Changes to a nanobody against an ArsC family reductase

The target was an ArsC family reductase from Pseudomonadota: MATTLYGIKNCDTIKKARKWLEEAGIDYRFHDHRADGLSPEQLDFWLAKLGWEALLNTRGTTFRALPEAEKQGLDTAKARDLLLAHPAMIKRPLLDQDGTLTLGFKADLYQSLFSR

The starting nanobody, numbered sequentially along its chain, was: EVQLVESGGGLVQPGGSLRLSCAASGFTFFAFRMSWVRQAPGKGLEWVATIRGTGDKTDYVDSVKGRFTISRDNAKKSLYLQMNSLRAEDTAVYYCAKLRREDGEFVVDYRGQGTLVTVSS

Backbone model:
Amino acid sequence: MATTLYGIKNCDTIKKARKWLEEAGIDYRFHDHRADGLSPEQLDFWLAKLGWEALLNTRGTTFRALPEAEKQGLDTAKARDLLLAHPAMIKRPLLDQDGTLTLGFKADLYQSLFSR
Amino acid sequence: EVQLVESGGGLVQPGGSLRLSCAASGFTFFAFRMSWVRQAPGKGLEWVATIRGTGDKTDYVDSVKGRFTISRDNAKKSLYLQMNSLRAEDTAVYYCAKLRREDGEFVVDYRGQGTLVTVSS
């Protein structure tokens, strides 16, 4: 049973989530997609649990900069390839509490997630 | 609400053994390192031992090292302290503690009612 926070180290939302976790006394591991890599097997687990629409950040500059053909006809297979090529498009933070996945950070959300 | 309920205390002779238990509820037990702290009569709280959320790392105050073993069962949301080779100086109320951080240091966030351990001839 473990707690892991996934994202990109220098992201403001990641910094906020980590600060909250530290102050709450949570014993967790941080995984930086750039420094620590992105396992295709792990990504497939996330896609199966959350779906590609939940996981793929289409509002960021990386996605908007893609050729228009790559942005059309999205499905799990296309999203998988995009996320492997551009891990920065994985929504962050992603919190894994022993296999239970939560996307995004808000202090009141995390408070409820760790009161179980 | 966070609840921590200690049990297993009692009267024991020097050299004897006791196993303390703590039942936890109201928080995500496996996500928190947990500690035992104790309070001897007329004294302040003393940290005794800590275990990481995963259970893979433990730490002890020097006076109990080699005699006490902290452990946890995350499936049962339970924390334990096996106390061997007990001494009169171990007489105290023992508390199961959930920690938080304040200014970079761990402090007691919640503790239970405690369980009394008396080591006496």

All structures and effects on binding were predicted by computer, and none was measured experimentally.

Design 1 introduced A31L and L99D into the nanobody and was predicted to bind far more weakly than the start. In CDR1, A31 had made a backbone hydrogen bond with target D27 and rested against target F114, while L99 in CDR3 had only grazed target A24 and G25. The variant could not be placed reliably on the target. Leucine may have crowded the alanine's site, or the new charge at 99 may have disturbed CDR3. The start remained the running best.

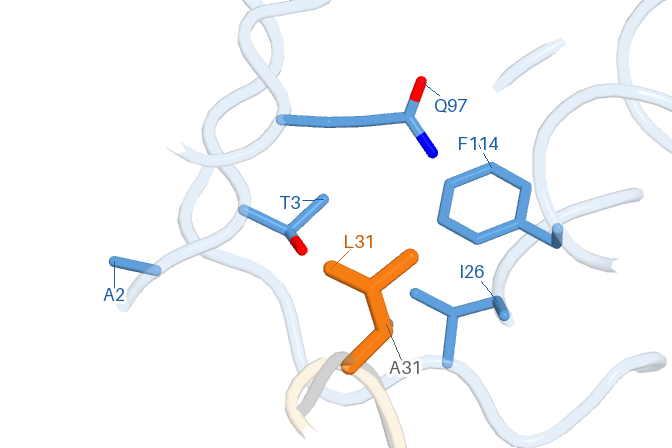
A31L is laid onto the earlier pose near target I26, Q97 and F114, with the old side chain gray, the new one orange and target residues blue. Dashes in these pictures mark polar contacts in a single prediction; a bond that most other predictions lack is treated as absent in the text.

Design 2 combined F32L in CDR1 with T54I in CDR2, and predicted affinity fell steeply. F32 had lain against target G25, I26 and F114, and T54 against target A2. No dependable binding arrangement emerged. Leucine might cover that patch less well than a broad aromatic ring, but its effect could not be separated from that of T54I.

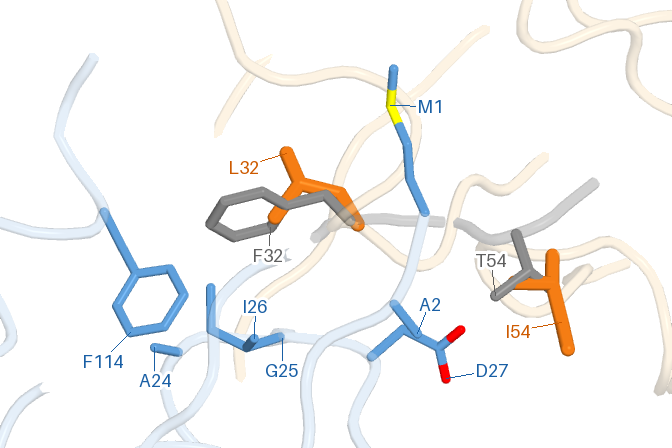
F32L and T54I are shown with target A2, G25, I26 and F114.

Design 3, carrying T28N in CDR1 and E102R in CDR3, was a much poorer predicted binder. T28 had hydrogen-bonded to the backbone of target L113, F114 and R116 and leaned on F114, whereas E102 had no persistent contact. The variant's placement was uncertain. Asparagine can form hydrogen bonds too, but lacks the methyl group that may have helped threonine beside the target's phenylalanine.

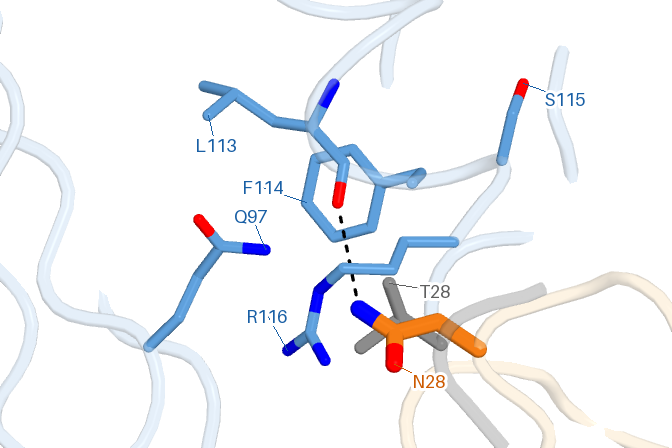
T28N is shown beside target Q97 and L113 through R116.

In design 4, G26L and R100S were predicted to diminish binding greatly. Both original residues were peripheral, with G26 in CDR1 brushing target S115 and R100 in CDR3 brushing target E23, A24 and G25. Such light contacts did not explain the loss, and there was no trustworthy new complex to inspect.

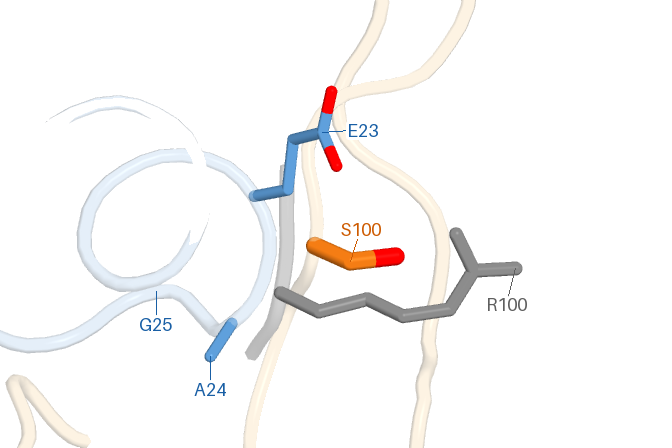
R100S is laid onto the earlier pose near target E23, A24 and G25.

Design 5 changed neighboring CDR3 residues with R100H and R101H, a pair predicted to be very harmful. Next to the lightly engaged R100, R101 had formed a salt bridge with target E22 and a backbone hydrogen bond with target E23. Histidine is shorter and mostly uncharged at neutral pH, so it may have suited these acidic helix residues less well, although the variant gave no reliable pose in which to check this.

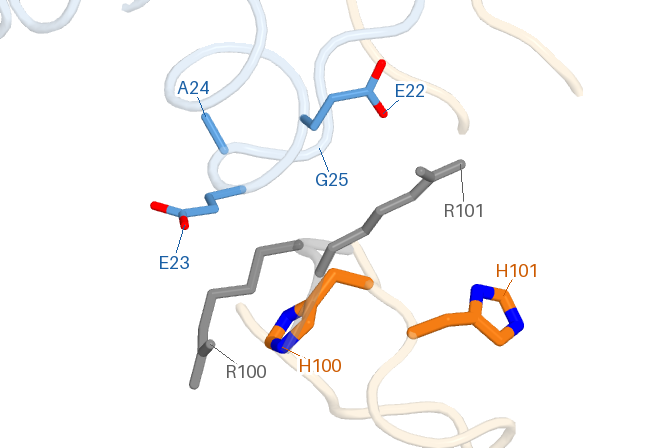
R100H and R101H are laid onto the earlier pose beside target E22 through G25.

Design 6 paired T28L with E102R, and predicted affinity rose. L28 gave up threonine's hydrogen bonds to target L113 and R116, but kept the backbone-to-backbone bond with F114 and nestled against both F114 and Q97. R102 made no lasting contact, while nanobody R52 gained a salt bridge with target D27. This design differed from design 3 only at position 28, so leucine was clearly favored over asparagine, probably because its nonpolar surface fitted beside the aromatic ring. Both changes were carried forward as the running best.

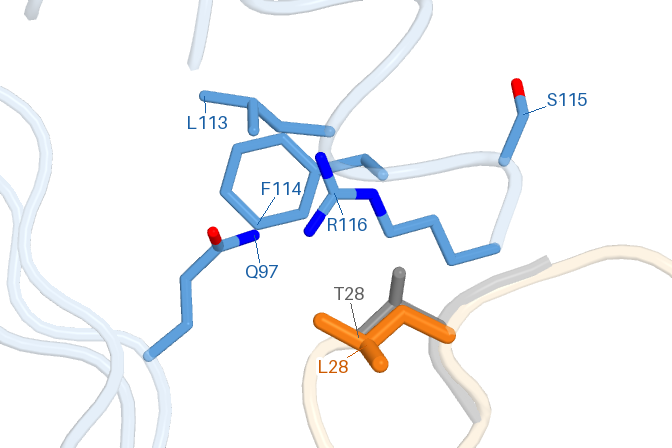
T28L is shown with target Q97, L113, F114 and R116.

Design 7 added F27W and R52Y and was predicted to bind much more weakly than design 6. F27 in CDR1 had only skimmed target F114 through R116, but R52 in CDR2 had held the salt bridge to target D27. The new complex was too uncertain to interpret. Tyrosine cannot supply that positive charge, which was one plausible cause, and the bulk of tryptophan was another.

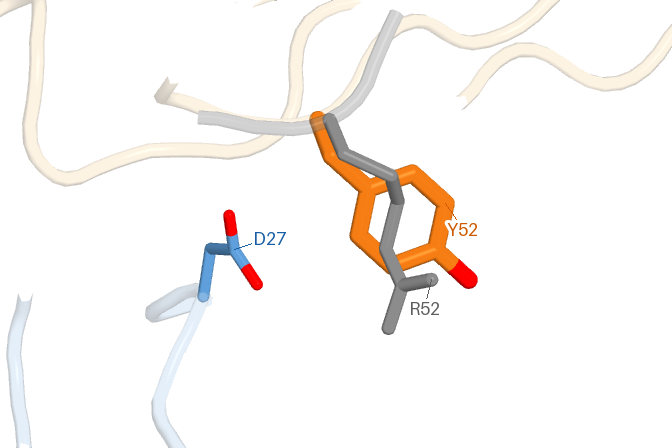
R52Y is shown next to target D27.

With F27V and R101N, design 8 showed a large fall in predicted affinity. V27 skimmed the same target residues as F27. N101 kept the backbone bond with target E23 but lay against E23 instead of E22, and nanobody K98 gained a hydrogen bond to the backbone of target A24. These modest shifts did not account for the result. Lost charge near the acidic helix or weaker internal support for CDR1 may have mattered.

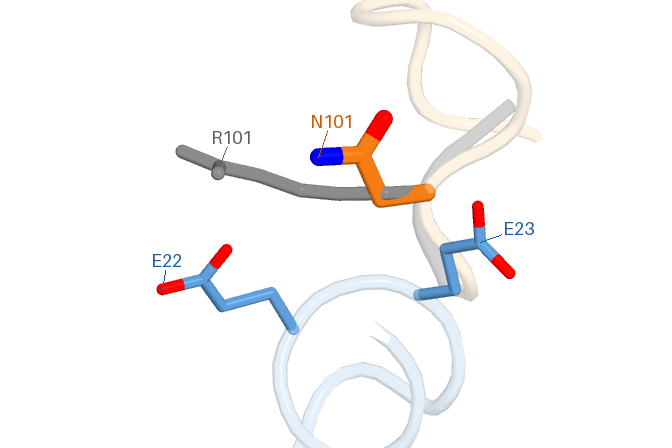
R101N is shown beside target E22 and E23.

Design 9 made the changes K57R in CDR2 and R102L in CDR3 and was a poorer predicted binder. Neither position touched the target consistently before or after, so the contacts offered no explanation.

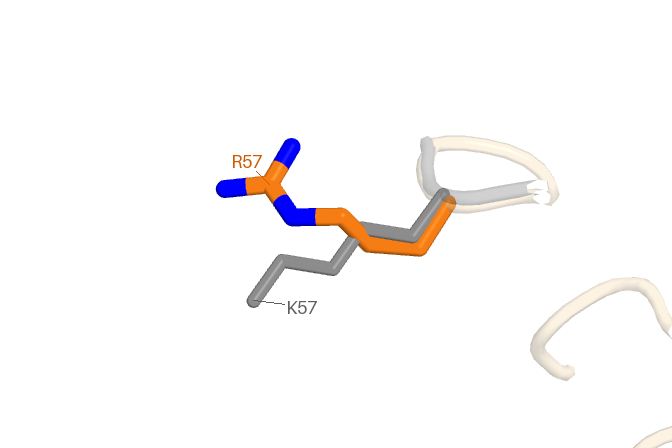
K57R is shown with no target residue near enough to draw.

In design 10, F30N and G53A were predicted to diminish binding. F30 in CDR1 had spanned target M1, A2, Q97 and D98, whereas N30 reached only M1, adding a backbone hydrogen bond there. A53 in CDR2 kept glycine's backbone bond to target D27 and also pressed against that residue. Elsewhere, nanobody L28 shifted from target Q97 to R116, F32 lost target F114, and R101 lost its bond to target E23, although K98 gained one to target A24. Removing the ring at 30 may have loosened the seating of CDR1.

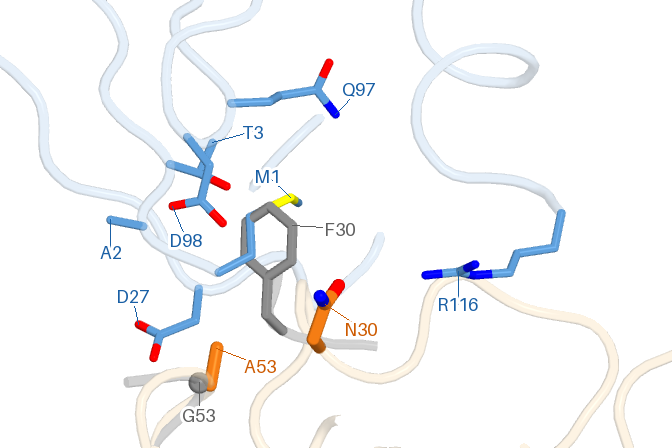
F30N and G53A are shown with target M1, A2, D27, Q97 and D98.

Design 11 brought in G26Y and G53N, and predicted affinity fell sharply. Y26 still only brushed target S115, and N53 kept the backbone bond to target D27 while resting against it. Nanobody R33 gained contact and a backbone bond with target G25, but L28 traded target Q97 for R116, and F30 lost target A2 and Q97. Replacing either flexible glycine with a larger residue could have displaced CDR1.

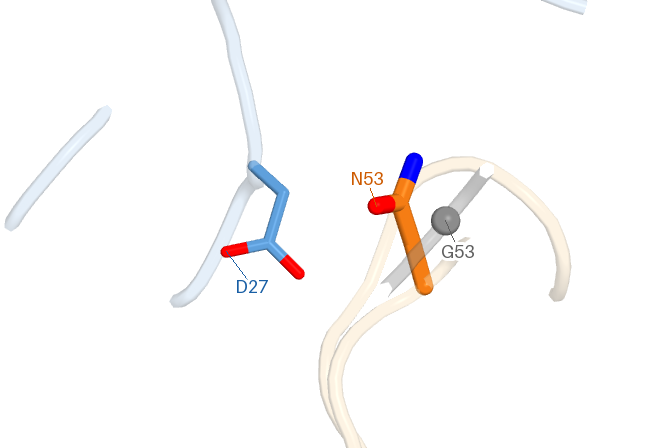
G53N is shown next to target D27.

Design 12, with G53S and T54S in CDR2, was predicted to bind more tightly than design 6. S53 retained the backbone bond to target D27 and added close contact with it, while S54 gave up threonine's contact with target A2. Nanobody R33 gained a backbone bond with target G25 as F32 lost its contact there. A small polar serine may suit the space beside the aspartate. However, similar new contacts had appeared in design 11, so they did not fully explain the gain, and neither change was tested alone. This design became the running best.

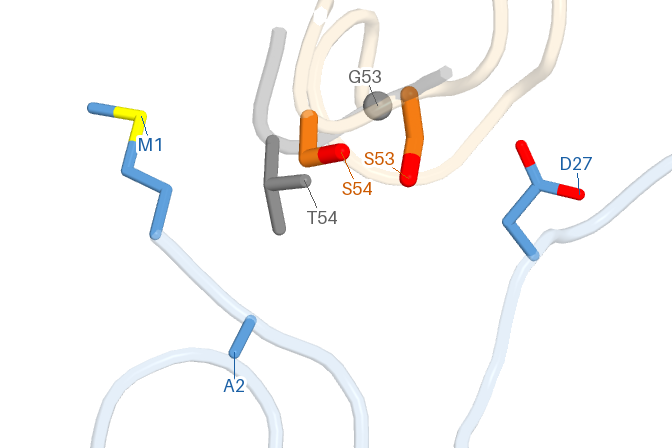
G53S and T54S are shown with target M1, A2 and D27.

Design 13 applied R101K and R102E, which were predicted to be harmless, leaving binding about level with design 12. K101 kept the backbone bond with target E23 and also lay against it, and position 102 still had no stable contact. Lysine seemed an adequate substitute at 101. The tolerated return to E102 also suggested that design 6 had owed more to its leucine than to its arginine. Design 12 stayed the running best.

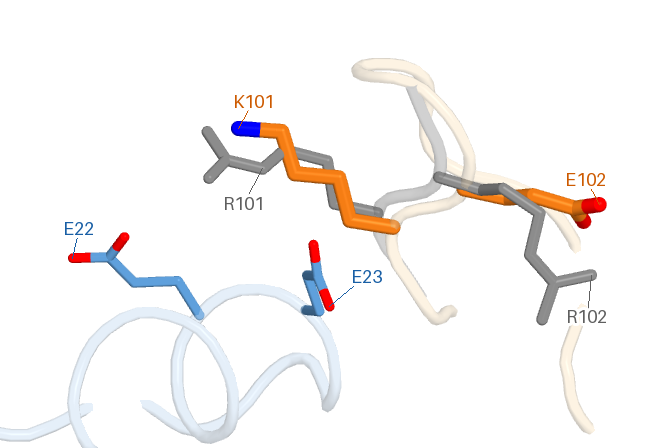
R101K and R102E are shown near target E22 and E23.

Design 14 placed isoleucines in CDR1 through L28I and F30I and was a far poorer predicted binder. I28 touched target F114 and R116, but lost Q97 and the backbone bond with F114. I30 kept target M1 and lost A2 and D98. Nonpolar character alone was apparently insufficient, perhaps because isoleucine branches next to the backbone and matches neither leucine's shape nor phenylalanine's reach.

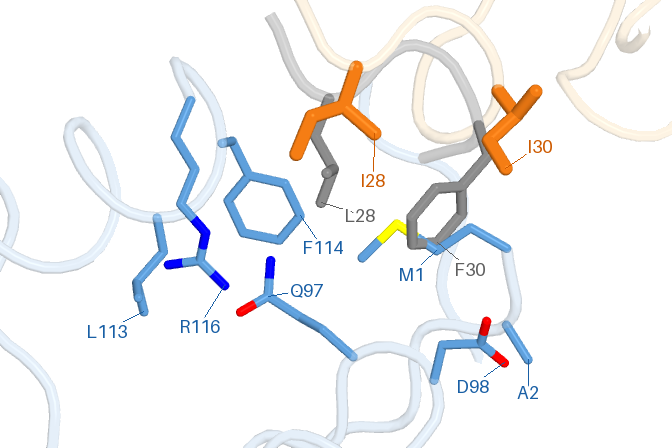
L28I and F30I are shown with target M1, A2, Q97, D98, F114 and R116.

For design 15, A31K and K98F were predicted to be severely harmful. A31 had sat against target F114 with its backbone bonded to target D27, while K98 in CDR3 had only grazed target A24. No credible pose was found. As in design 1, a larger residue at 31 may not have fitted, though on both occasions a CDR3 change could have been responsible.

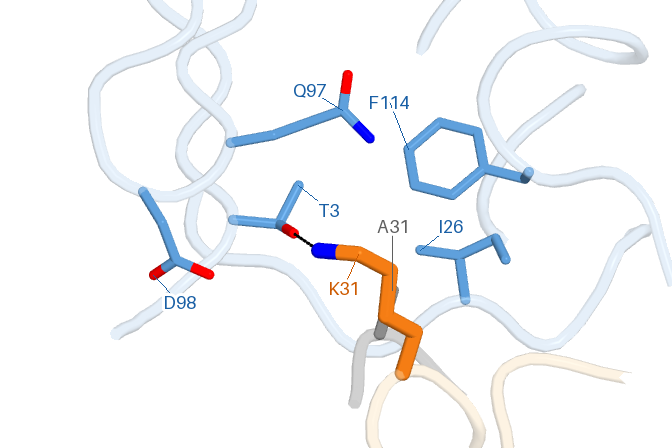
A31K is shown among target T3, I26, Q97, D98 and F114.

Design 16 combined L28A with S54N and was predicted to bind far more weakly. A28 still touched target F114 and made backbone bonds with F114 and R116, but no longer reached Q97. N54, like S54, had no persistent contact. Nanobody F30 lost target A2 and D98, while F32 regained target G25. The extra backbone bond possibly could not make up for the surface that leucine had covered.

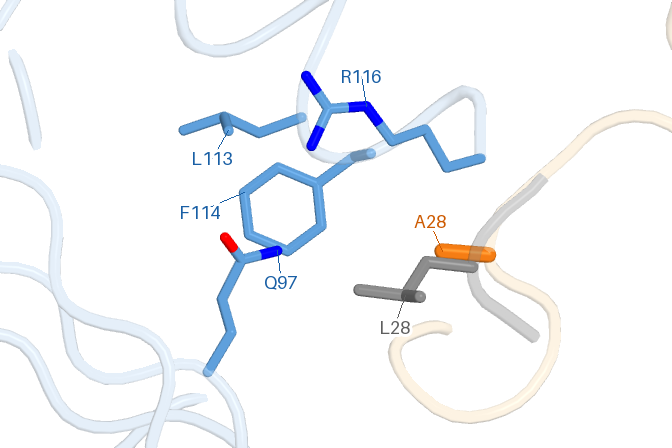
L28A is shown with target Q97, L113, F114 and R116.

Design 17 introduced S53K and R100K, and predicted affinity fell a long way. S53 had been tucked against target D27, bonding to it through the backbone, whereas R100 had only brushed target E23 and A24. The variant could not be positioned with confidence. Although lysine's charge complements aspartate, its length may have been too much for this site, and a contribution from R100K could not be excluded.

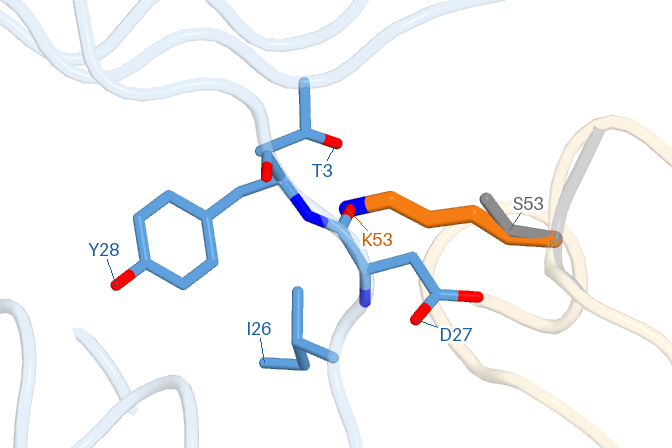
S53K is laid onto the earlier pose near target T3, I26, D27 and Y28.

The best design overall was design 12, a far better predicted binder than the start, carrying T28L, G53S, T54S and E102R: EVQLVESGGGLVQPGGSLRLSCAASGFLFFAFRMSWVRQAPGKGLEWVATIRSSGDKTDYVDSVKGRFTISRDNAKKSLYLQMNSLRAEDTAVYYCAKLRRRDGEFVVDYRGQGTLVTVSS

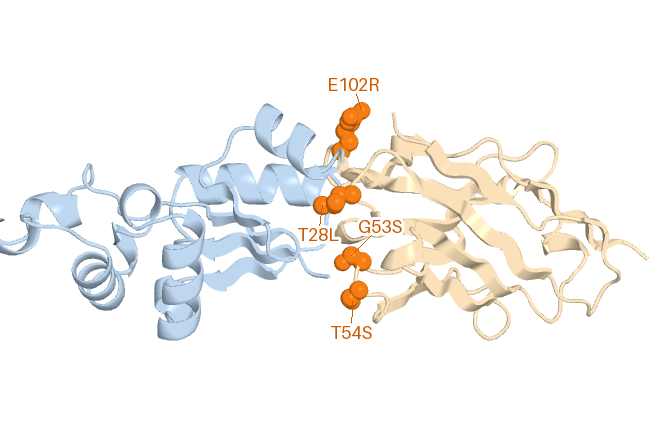
The final complex is shown with the target pale blue, the nanobody pale orange and the side chains that differ from the start as orange spheres.

Taken together, the predictions favored a closely fitted, nonpolar CDR1. This meant leucine at 28 against target Q97 and F114, phenylalanine at 30 across target M1, A2 and D98, a small alanine at 31, and phenylalanine at 32 against target I26 and F114. Target D27 was the polar center, held by salt bridges from nanobody R33 and R52 and by hydrogen bonds from the backbones of A31 and S53. Serines at 53 and 54 were favored as a pair. At 101, either arginine or lysine served beside the target's acidic helix, with the backbone bonded to target E23.

The predictions argued against asparagine, alanine or isoleucine at 28, removing the rings at 30 or 32, large side chains at 31 or 53, and losing the positive charge at 52 or 101. Designs that altered the lightly touching nanobody positions 26, 27 and 98 through 100 also fared poorly, so sparse contact was no assurance that a position was free to vary. Because changes came in pairs, most of these single-position preferences remained inferences.